Nanobody design against a metal ABC transporter ATPase

The target is a metal ABC transporter ATPase from Caballeronia, possibly just one domain of it: MGLGMQIACLGFASPGEVERDAGAELVLLSRTAGDILDCHLTVESYDDESGRRLHRARLDMVTCDLELLPGPGMTDAESRVAIHRAFEHAEHVLRERGSGR

The starting nanobody, numbered sequentially along its chain: QVQLVESGGGLVQAGDSLRVSCAGSGFTFSRYVMGWFRQAPGKEREFVASISSVGSKRYADSVRGRFTISRDNAESMMYLQMNSLKPEDTAVYYCAAFEDDDGWLGLEESYDYWGQGTQVTVSS

Modelled complex:
């Protein structure tokens, strides 16, 4: 099964590390993504009010029936961790849906 | 009626500083994400910096450390302090805004309102 992914990187000079980390996470997600057509990952690098550099990531999924499964934003000082948490949440959602099949 | 008016552009030399301003009217300024974009001749418009309603900020990597975005909600003003200017910073600078409802600073497509722009020219 081929699972598509679109990535939006906001505030990054080079998205290559995000793309690599997201690709690795997508491989793991695809093991539980039987009814998912496509994923949309958004990652934003920003400074909070105090000047601290933070990252947030959100993974939205679209089912083969075109239902949108929105993900919550996950925030961390490291983009890799925010991305991992977004995918970890998505895997949990898919396992819950599969068990109720 | 929403209006965004930029000011403060001009001709400066490389290494100089310049501050551009954006005045907002016709909306509740403090509830909006405010942003700066720029467009050089022959190039696509690109993101420069943005500031959320609560003060979170995002910068393009090409300007990080040199440019500072700020806002004054009481005066309905946003500012961009541009230091260590380079010829590559030459562009029309646009103010833009959209209502802040989820804390994300957004993509260009997120911005609903746009000013007419102010020209910044940096000579070498």
């Amino acid at each position: 099964m081929g699972l598509g992914m679109q990535i939006a990187c906001l505030g990054f000079a080079s998205p290559g590390e995000v793309e690599r980390d997201a690709g690795a996470e997508l491989v793991l997600l695809s093991r539980t993504a039987g009814d998912i057509l496509d994923c949309h990952l958004t990652v934003e690098s920003y400074d909070d009010e105090s000047g601290r550099r933070l990252h947030r990531a959100r993974l939205d999924m679209v089912t083969c029936d075109l239902e949108l499964l929105p993900g919550p934003g996950m925030t961390d000082a490291e983009s890799r961790v925010a991305i991992h948490r977004a995918f970890e949440h998505a895997e949990h959602v898919l396992r819950e849906r599969g068990s109720g099949r | 009626q929403v209006q965004l008016v930029e000011s403060g552009g001009g001709l400066v030399q490389a290494g100089d500083s310049l501050r551009v301003s954006c005045a907002g009217s016709g909306f509740t300024f403090s509830r909006y994400v405010m942003g700066w974009f720029r467009q050089a001749p022959g190039k696509e418009r690109e993101f420069v910096a943005s500031i959320s309603s609560v003060g979170s900020k995002r910068y393009a990597d090409s300007v990080r450390g040199r440019f500072t975005i700020s806002r004054d909600n009481a005066e309905s003003m946003m500012y961009l302090q541009m230091n260590s200017l380079k010829p590559e910073d030459t562009a029309v600078y646009y103010c833009a805004a959209f209502e802040d409802d989820d804390g994300w600073l957004g993509l260009e497509e997120s911005y609903d309102y746009w000013g007419q722009g102010t020209q910044v020219t940096v000579s070498s």

All structures and binding outcomes here come from computation, and none from experiment.

1. Problem: The starting design is the first incumbent. What do G103L and W104I do to its CDR3? Solution: Predicted affinity falls sharply. In the incumbent, the G103 backbone hydrogen-bonds to target R56, and W104 lies against target T42, E44, R56, A57 and R58. The mutant cannot be placed reliably. Isoleucine probably covers too little of that broad patch, though replacing the flexible glycine could also matter.

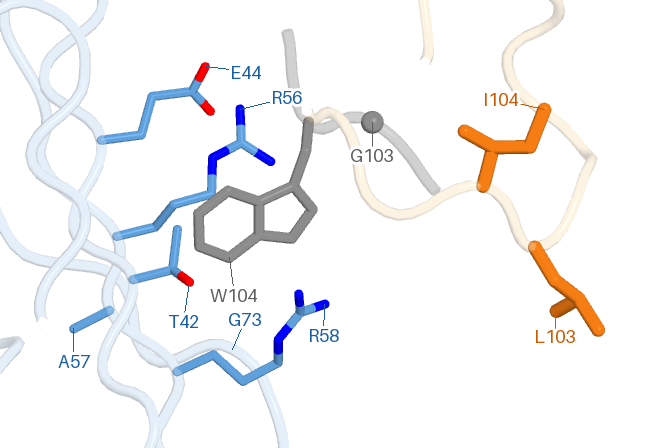
G103L and W104I overlaid on the earlier pose near target T42, E44, R56 and R58, with old side chains gray, new ones orange and target residues blue. In every panel, a dashed line is a polar contact in that particular model; only those that persist from model to model count as bonds in the text.

2. Problem: How does CDR2 respond to G55P with R58H? Solution: The mutant is predicted to bind far more weakly. Binder G55 only grazes target D47, D48 and E49, whereas binder R58 rests against target L10 and G11 and forms a salt bridge with E44. No dependable pose emerges, and either the stiff proline or the histidine ring could be responsible.

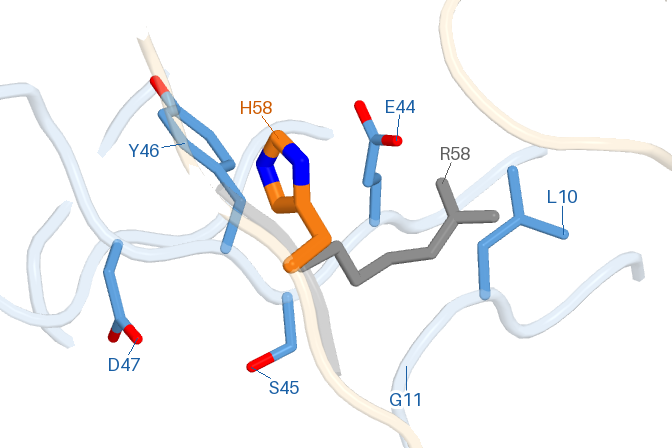
R58H overlaid on the earlier pose near target L10, G11 and E44.

3. Problem: What happens with R58Y alone in CDR2? Solution: The calculation strongly disfavors it. The arginine's contacts with target L10, G11 and E44 give way to an uncertain placement. This single change suggests that a bulky, rigid ring fits poorly here, although lost charge cannot yet be separated from altered shape.

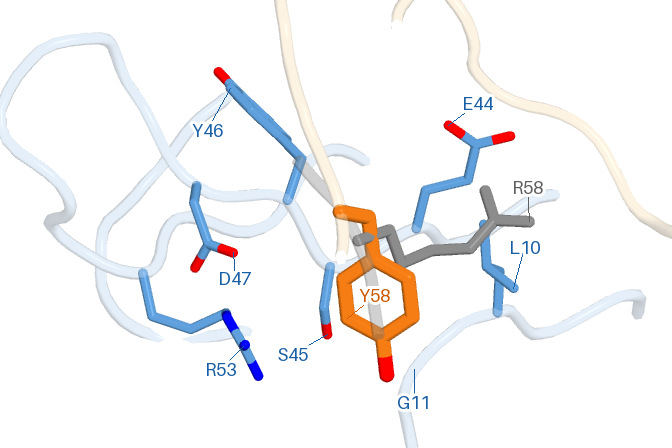
R58Y beside target L10, G11, E44 and Y46.

4. Problem: What follows from V54S in CDR2 and L105Y in CDR3? Solution: The pair is predicted to be severely damaging, leaving no trustworthy pose. Binder V54 hardly reaches target E49, but L105 leans on target E44 and hydrogen-bonds to it through the backbone. Tyrosine may crowd that closer contact, though neither change is isolated.

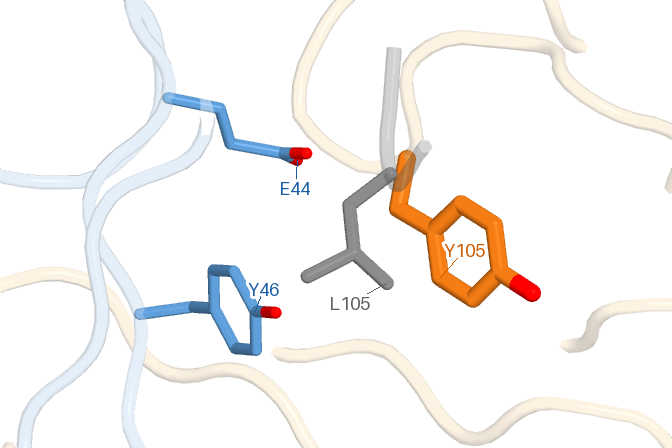
L105Y beside target E44 and Y46.

5. Problem: How does Y59W in CDR2 fare alongside S110E in CDR3? Solution: Predicted affinity rises, and this mutant becomes the incumbent. Binder Y59 only skims target G11 and D47, while the larger tryptophan settles against D47. Position 110 has no lasting target contact as either residue. The fuller contact at 59 is a plausible explanation, but the gain belongs to the pair.

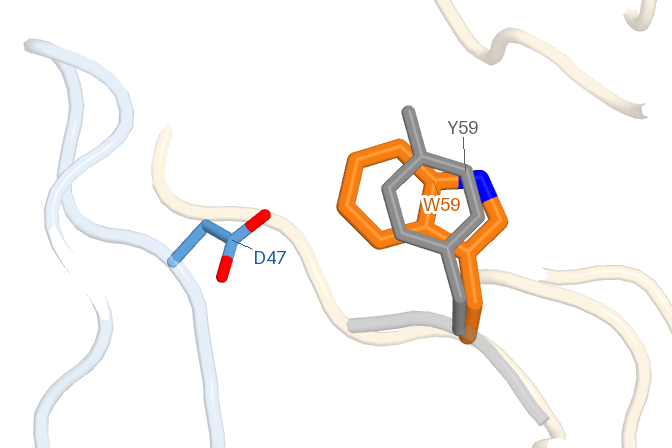
Y59W beside target D47.

6. Problem: What comes of combining K57Y in CDR2 with L105M in CDR3? Solution: These changes are expected to reduce affinity greatly, and the binder's placement becomes unreliable. In the incumbent, K57 pairs backbone to backbone with target D47, and the L105 backbone bonds to target E44. The new residues could in principle make both bonds, so side chains may matter by positioning the loops.

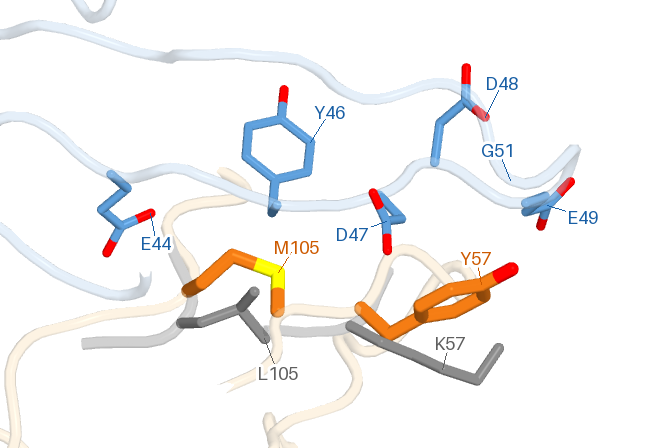
K57Y and L105M near target E44, Y46, D47 and D48.

7. Problem: What is the effect of V54I and R58Q, both in CDR2? Solution: The mutant is predicted to bind more weakly. Binder I54, like the valine, scarcely meets target E49. Q58 stays against target L10, G11 and E44, trading the salt bridge for hydrogen bonds to E44 and the S45 backbone. Binder S56 gains contact with target D48, and binder D102 gains a salt bridge and a backbone hydrogen bond to target R56. Additional polar contacts evidently do not guarantee a better prediction.

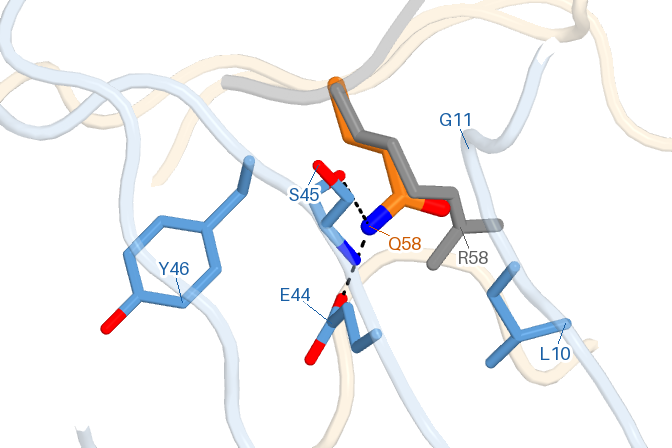
R58Q beside target L10, G11, E44 and S45.

8. Problem: How do G103Y and W104R affect CDR3? Solution: Predicted affinity drops steeply, and no credible pose remains. Binder G103, whose backbone bonds to target R56, acquires a large ring, while W104 loses its own. Arginine at 104 might face repulsion from target R56 and R58, but the glycine change could be just as disruptive.

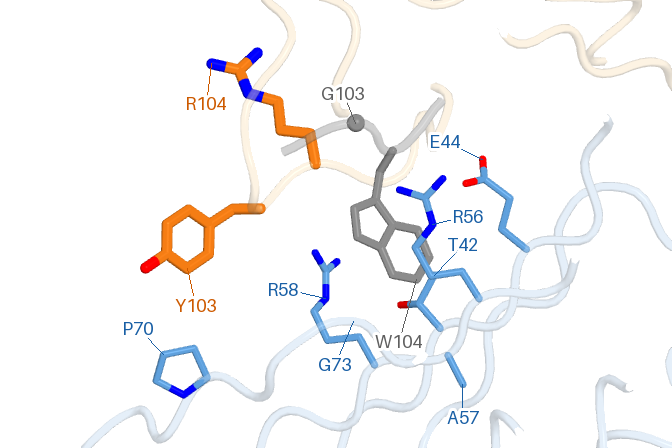
G103Y and W104R overlaid on the earlier pose near target T42, E44, R56 and R58.

9. Problem: What does L107R do in CDR3? Solution: It is predicted to be advantageous and joins W59 and E110 in the new incumbent. Both leucine and arginine lie against target L10, a contact that the nonpolar stem of arginine can supply. No new salt bridge or hydrogen bond appears, so the contacts do not explain the gain.

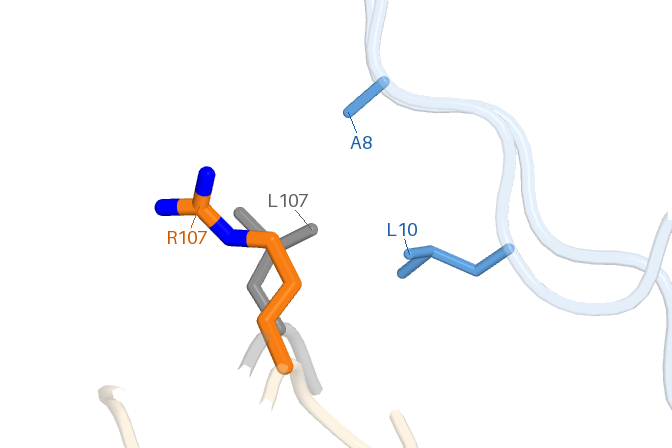
L107R beside target A8 and L10.

10. Problem: What results from L105F with the reversion R107L, both in CDR3? Solution: The mutant is heavily disfavored by the calculation. Its pose is too uncertain to show either the bond from binder 105 to target E44 or the contact from 107 to target L10. Since the previous incumbent docked with L107 and differs only at 105, phenylalanine is the likely cause.

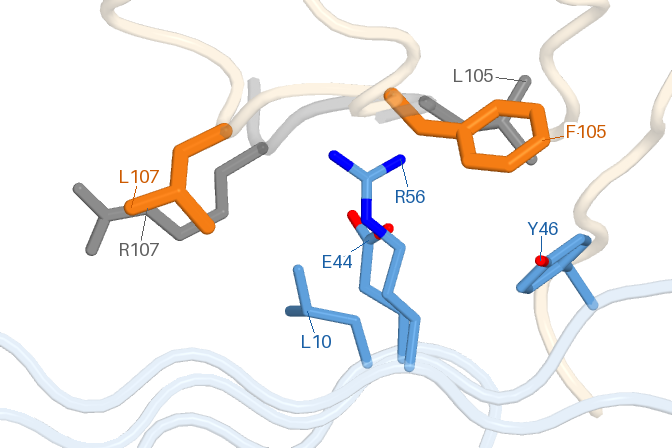
L105F and R107L near target L10, E44, Y46 and R56.

11. Problem: How does the binder fare with S56I and R58L in CDR2? Solution: It is predicted to bind much more weakly, with no reliable placement. In the incumbent, the small S56 sits against target Y46, and binder R58 meets target L10, G11 and E44. Both polar side chains become hydrophobic at once, so this mutant cannot show which change is harmful.

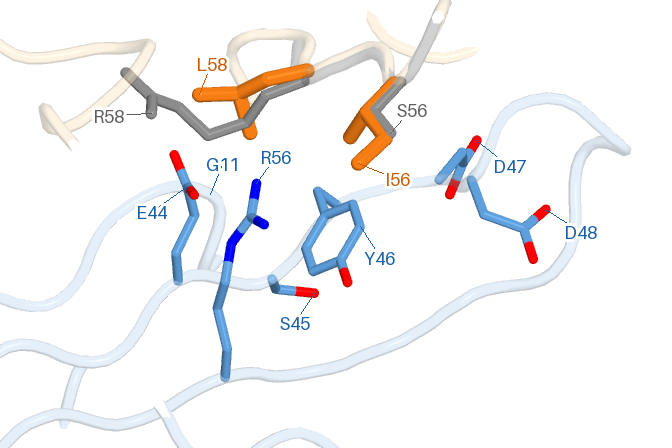
S56I and R58L overlaid on the earlier pose near target E44, Y46 and D48.

12. Problem: What about S56Y in CDR2 together with G103N in CDR3? Solution: A large fall in affinity is predicted, and the docking is unresolved. Binder S56 had rested on target Y46, and the G103 backbone had bonded to target R56. Each change enlarges a small residue close to the target, so crowding at either site is plausible.

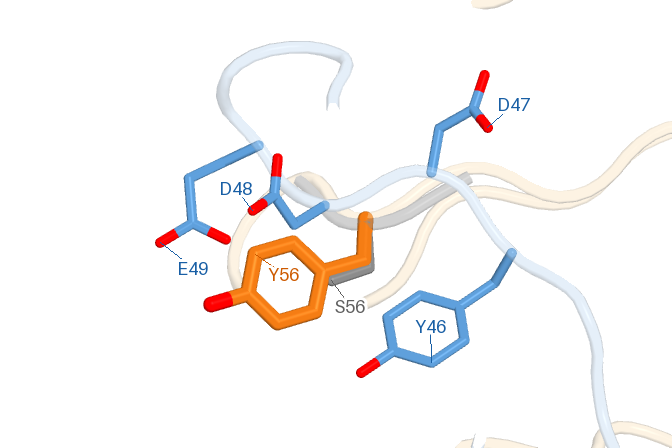
S56Y overlaid on the earlier pose near target Y46, D47, D48 and E49.

13. Problem: What happens when R58L in CDR2 accompanies R107L in CDR3? Solution: The mutant is predicted to bind more tightly and becomes the incumbent. Binder L58 gives up the salt bridge with target E44 and the contact with G11, but nestles against L10, E44 and Y46. Binder L107 touches target T42 as well as L10. Binder D102 moves its salt bridge from target R58 to R56, adding a backbone hydrogen bond there, while binder D61 gains target F12 and L105 no longer leans on E44. Only R58L separates this sequence from mutant 5, which it surpasses. A hydrophobic fit at 58 therefore seems worth more than the charge, and suspicion in mutant 11 shifts toward S56I.

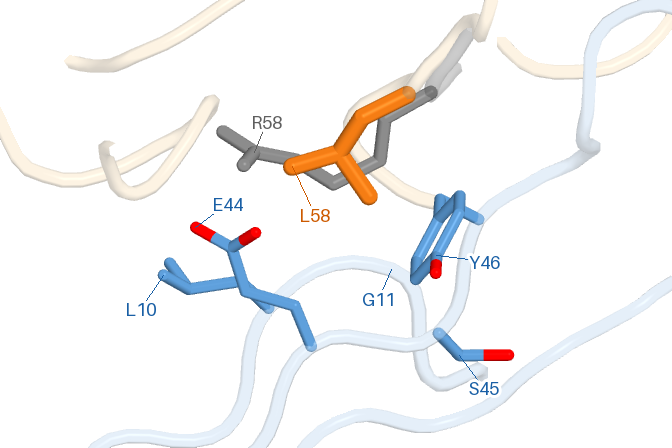
R58L beside target L10, G11, E44 and Y46.

14. Problem: What does exchanging one aromatic for another, W104Y, do in CDR3? Solution: It is expected to reduce affinity substantially. Tyrosine keeps contact with target T42, E44, R56 and R58 and adds a hydrogen bond to the backbone of target R58. However, it loses target A57 and G73, and binder D102 loses its salt bridge with target R56. The breadth of tryptophan's double ring appears more valuable than the added bond.

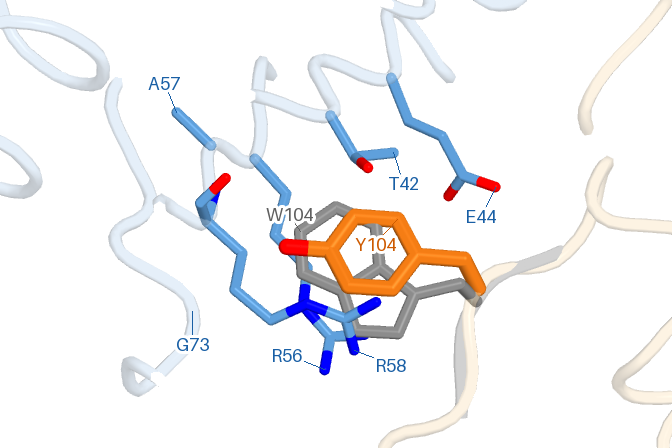
W104Y beside target T42, E44, R56, A57, R58 and G73.

15. Problem: What is the effect of S56V alone in CDR2? Solution: Predicted affinity falls a long way. Serine fits against target Y46 and D48, whereas the valine mutant has no dependable pose. Together with the isoleucine and tyrosine mutants, this suggests that the site needs a small, polar side chain.

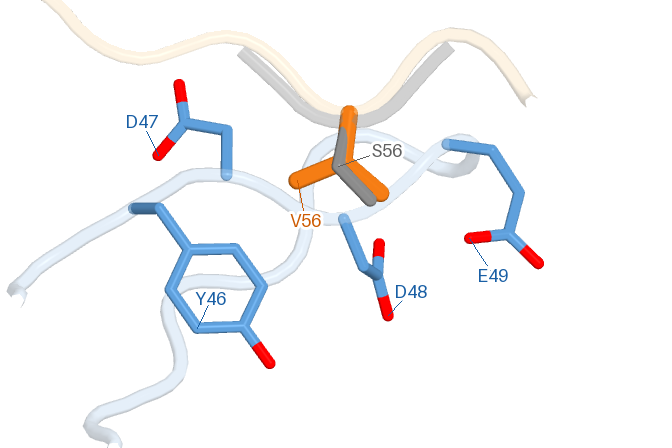
S56V overlaid on the earlier pose near target Y46 and D48.

16. Problem: How do L58I in CDR2 and G106S in CDR3 compare with the incumbent? Solution: They are predicted to be highly damaging. Binder I58 retains target E44 and Y46 but exchanges L10 for G11. Binder S106 keeps the glycine's backbone bond to E44 and adds hydrogen bonds to E44 and the G11 backbone. Binder W104 gains target L10, while D61 loses target A13 and L107 loses target T42. The rearranged packing may outweigh the new bonds, but neither change can be blamed alone.

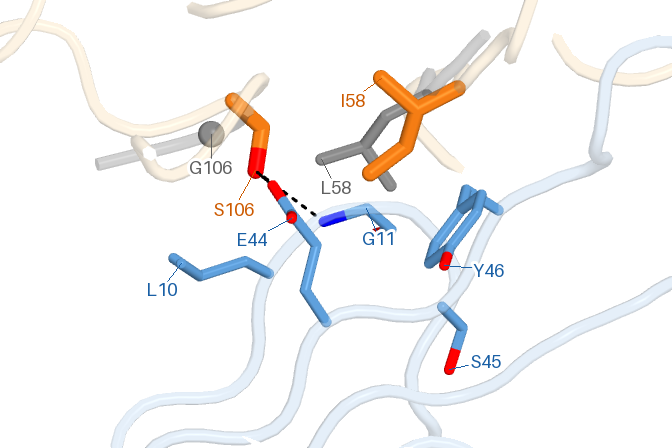
L58I and G106S near target L10, G11, E44 and Y46.

17. Problem: What does G55A do in CDR2? Solution: It is predicted to be tolerated, with affinity about unchanged, so the incumbent keeps G55. Glycine only brushes target D48 and E49, and alanine makes fuller contact with E49. There seems to be room for a methyl group, but little to gain from it.

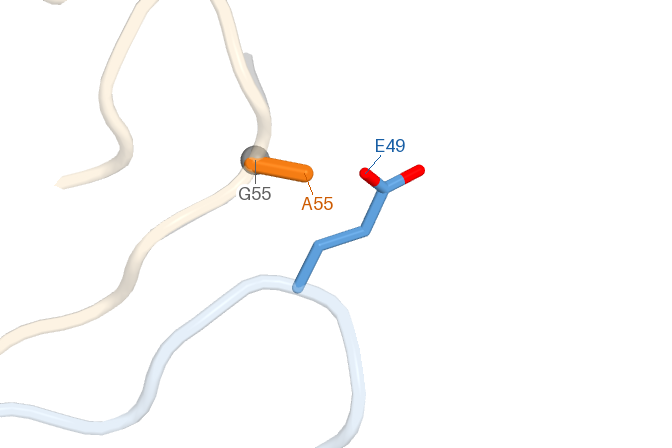
G55A beside target E49.

18. Problem: What follows from G55P in CDR2 and G106R in CDR3? Solution: The calculation strongly disfavors the pair and cannot settle on a pose. Binder G55 lies at the fringe near target D48 and E49, and the G106 backbone bonds to target E44. Proline may distort one loop, or arginine may crowd the other despite its complementary charge.

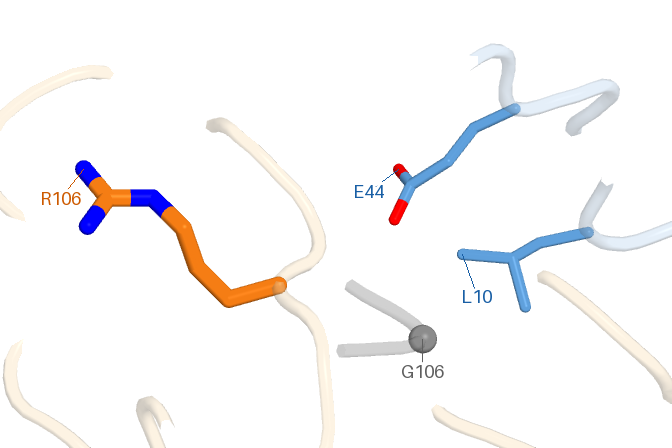
G106R overlaid on the earlier pose near target L10 and E44.

The best design overall is mutant 13, which differs from the start by R58L, Y59W and S110E. It has a confidently modelled interface and is predicted to bind far more tightly than the starting nanobody.

Its sequence: QVQLVESGGGLVQAGDSLRVSCAGSGFTFSRYVMGWFRQAPGKEREFVASISSVGSKLWADSVRGRFTISRDNAESMMYLQMNSLKPEDTAVYYCAAFEDDDGWLGLEEEYDYWGQGTQVTVSS

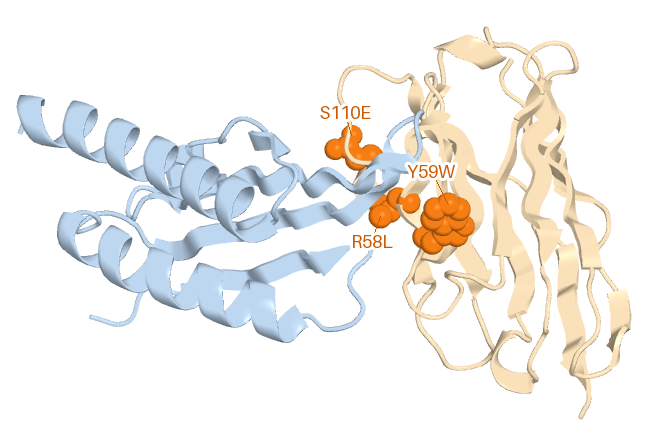
The final complex, with the target pale blue, the binder pale orange and side chains that differ from the start as orange spheres.

For this target, the predictions favor close-fitting CDR2 and CDR3 loops across the strands around E44 and R56. The clearest side-chain preferences in the binder are tryptophan at 104, spread over the patch around target T42, R56 and R58; small, polar serine at 56, against target Y46 and D48; and leucine at 58, against target L10, E44 and Y46. Binder W59 against target D47 is also favored, though tested only with E110. Binder 107 meets target L10 as either leucine or arginine, and 55 accepts glycine or alanine.

The favored model also holds backbone hydrogen bonds from binder K57 to target D47, from D102 and G103 to target R56, and from L105 and G106 to target E44. Salt bridges join binder D102 to target R56 and framework R64 to target D47, while framework D61 rests against target F12 and A13.

The predictions argue against a smaller residue at binder 104, larger or hydrophobic ones at 56, and aromatic rings at 58 or 105. Proline at 55 and replacements for K57, G103 or G106 also fare badly, though only ever in paired changes. Throughout, the calculation tends to favor a good fit of shape over an extra hydrogen bond.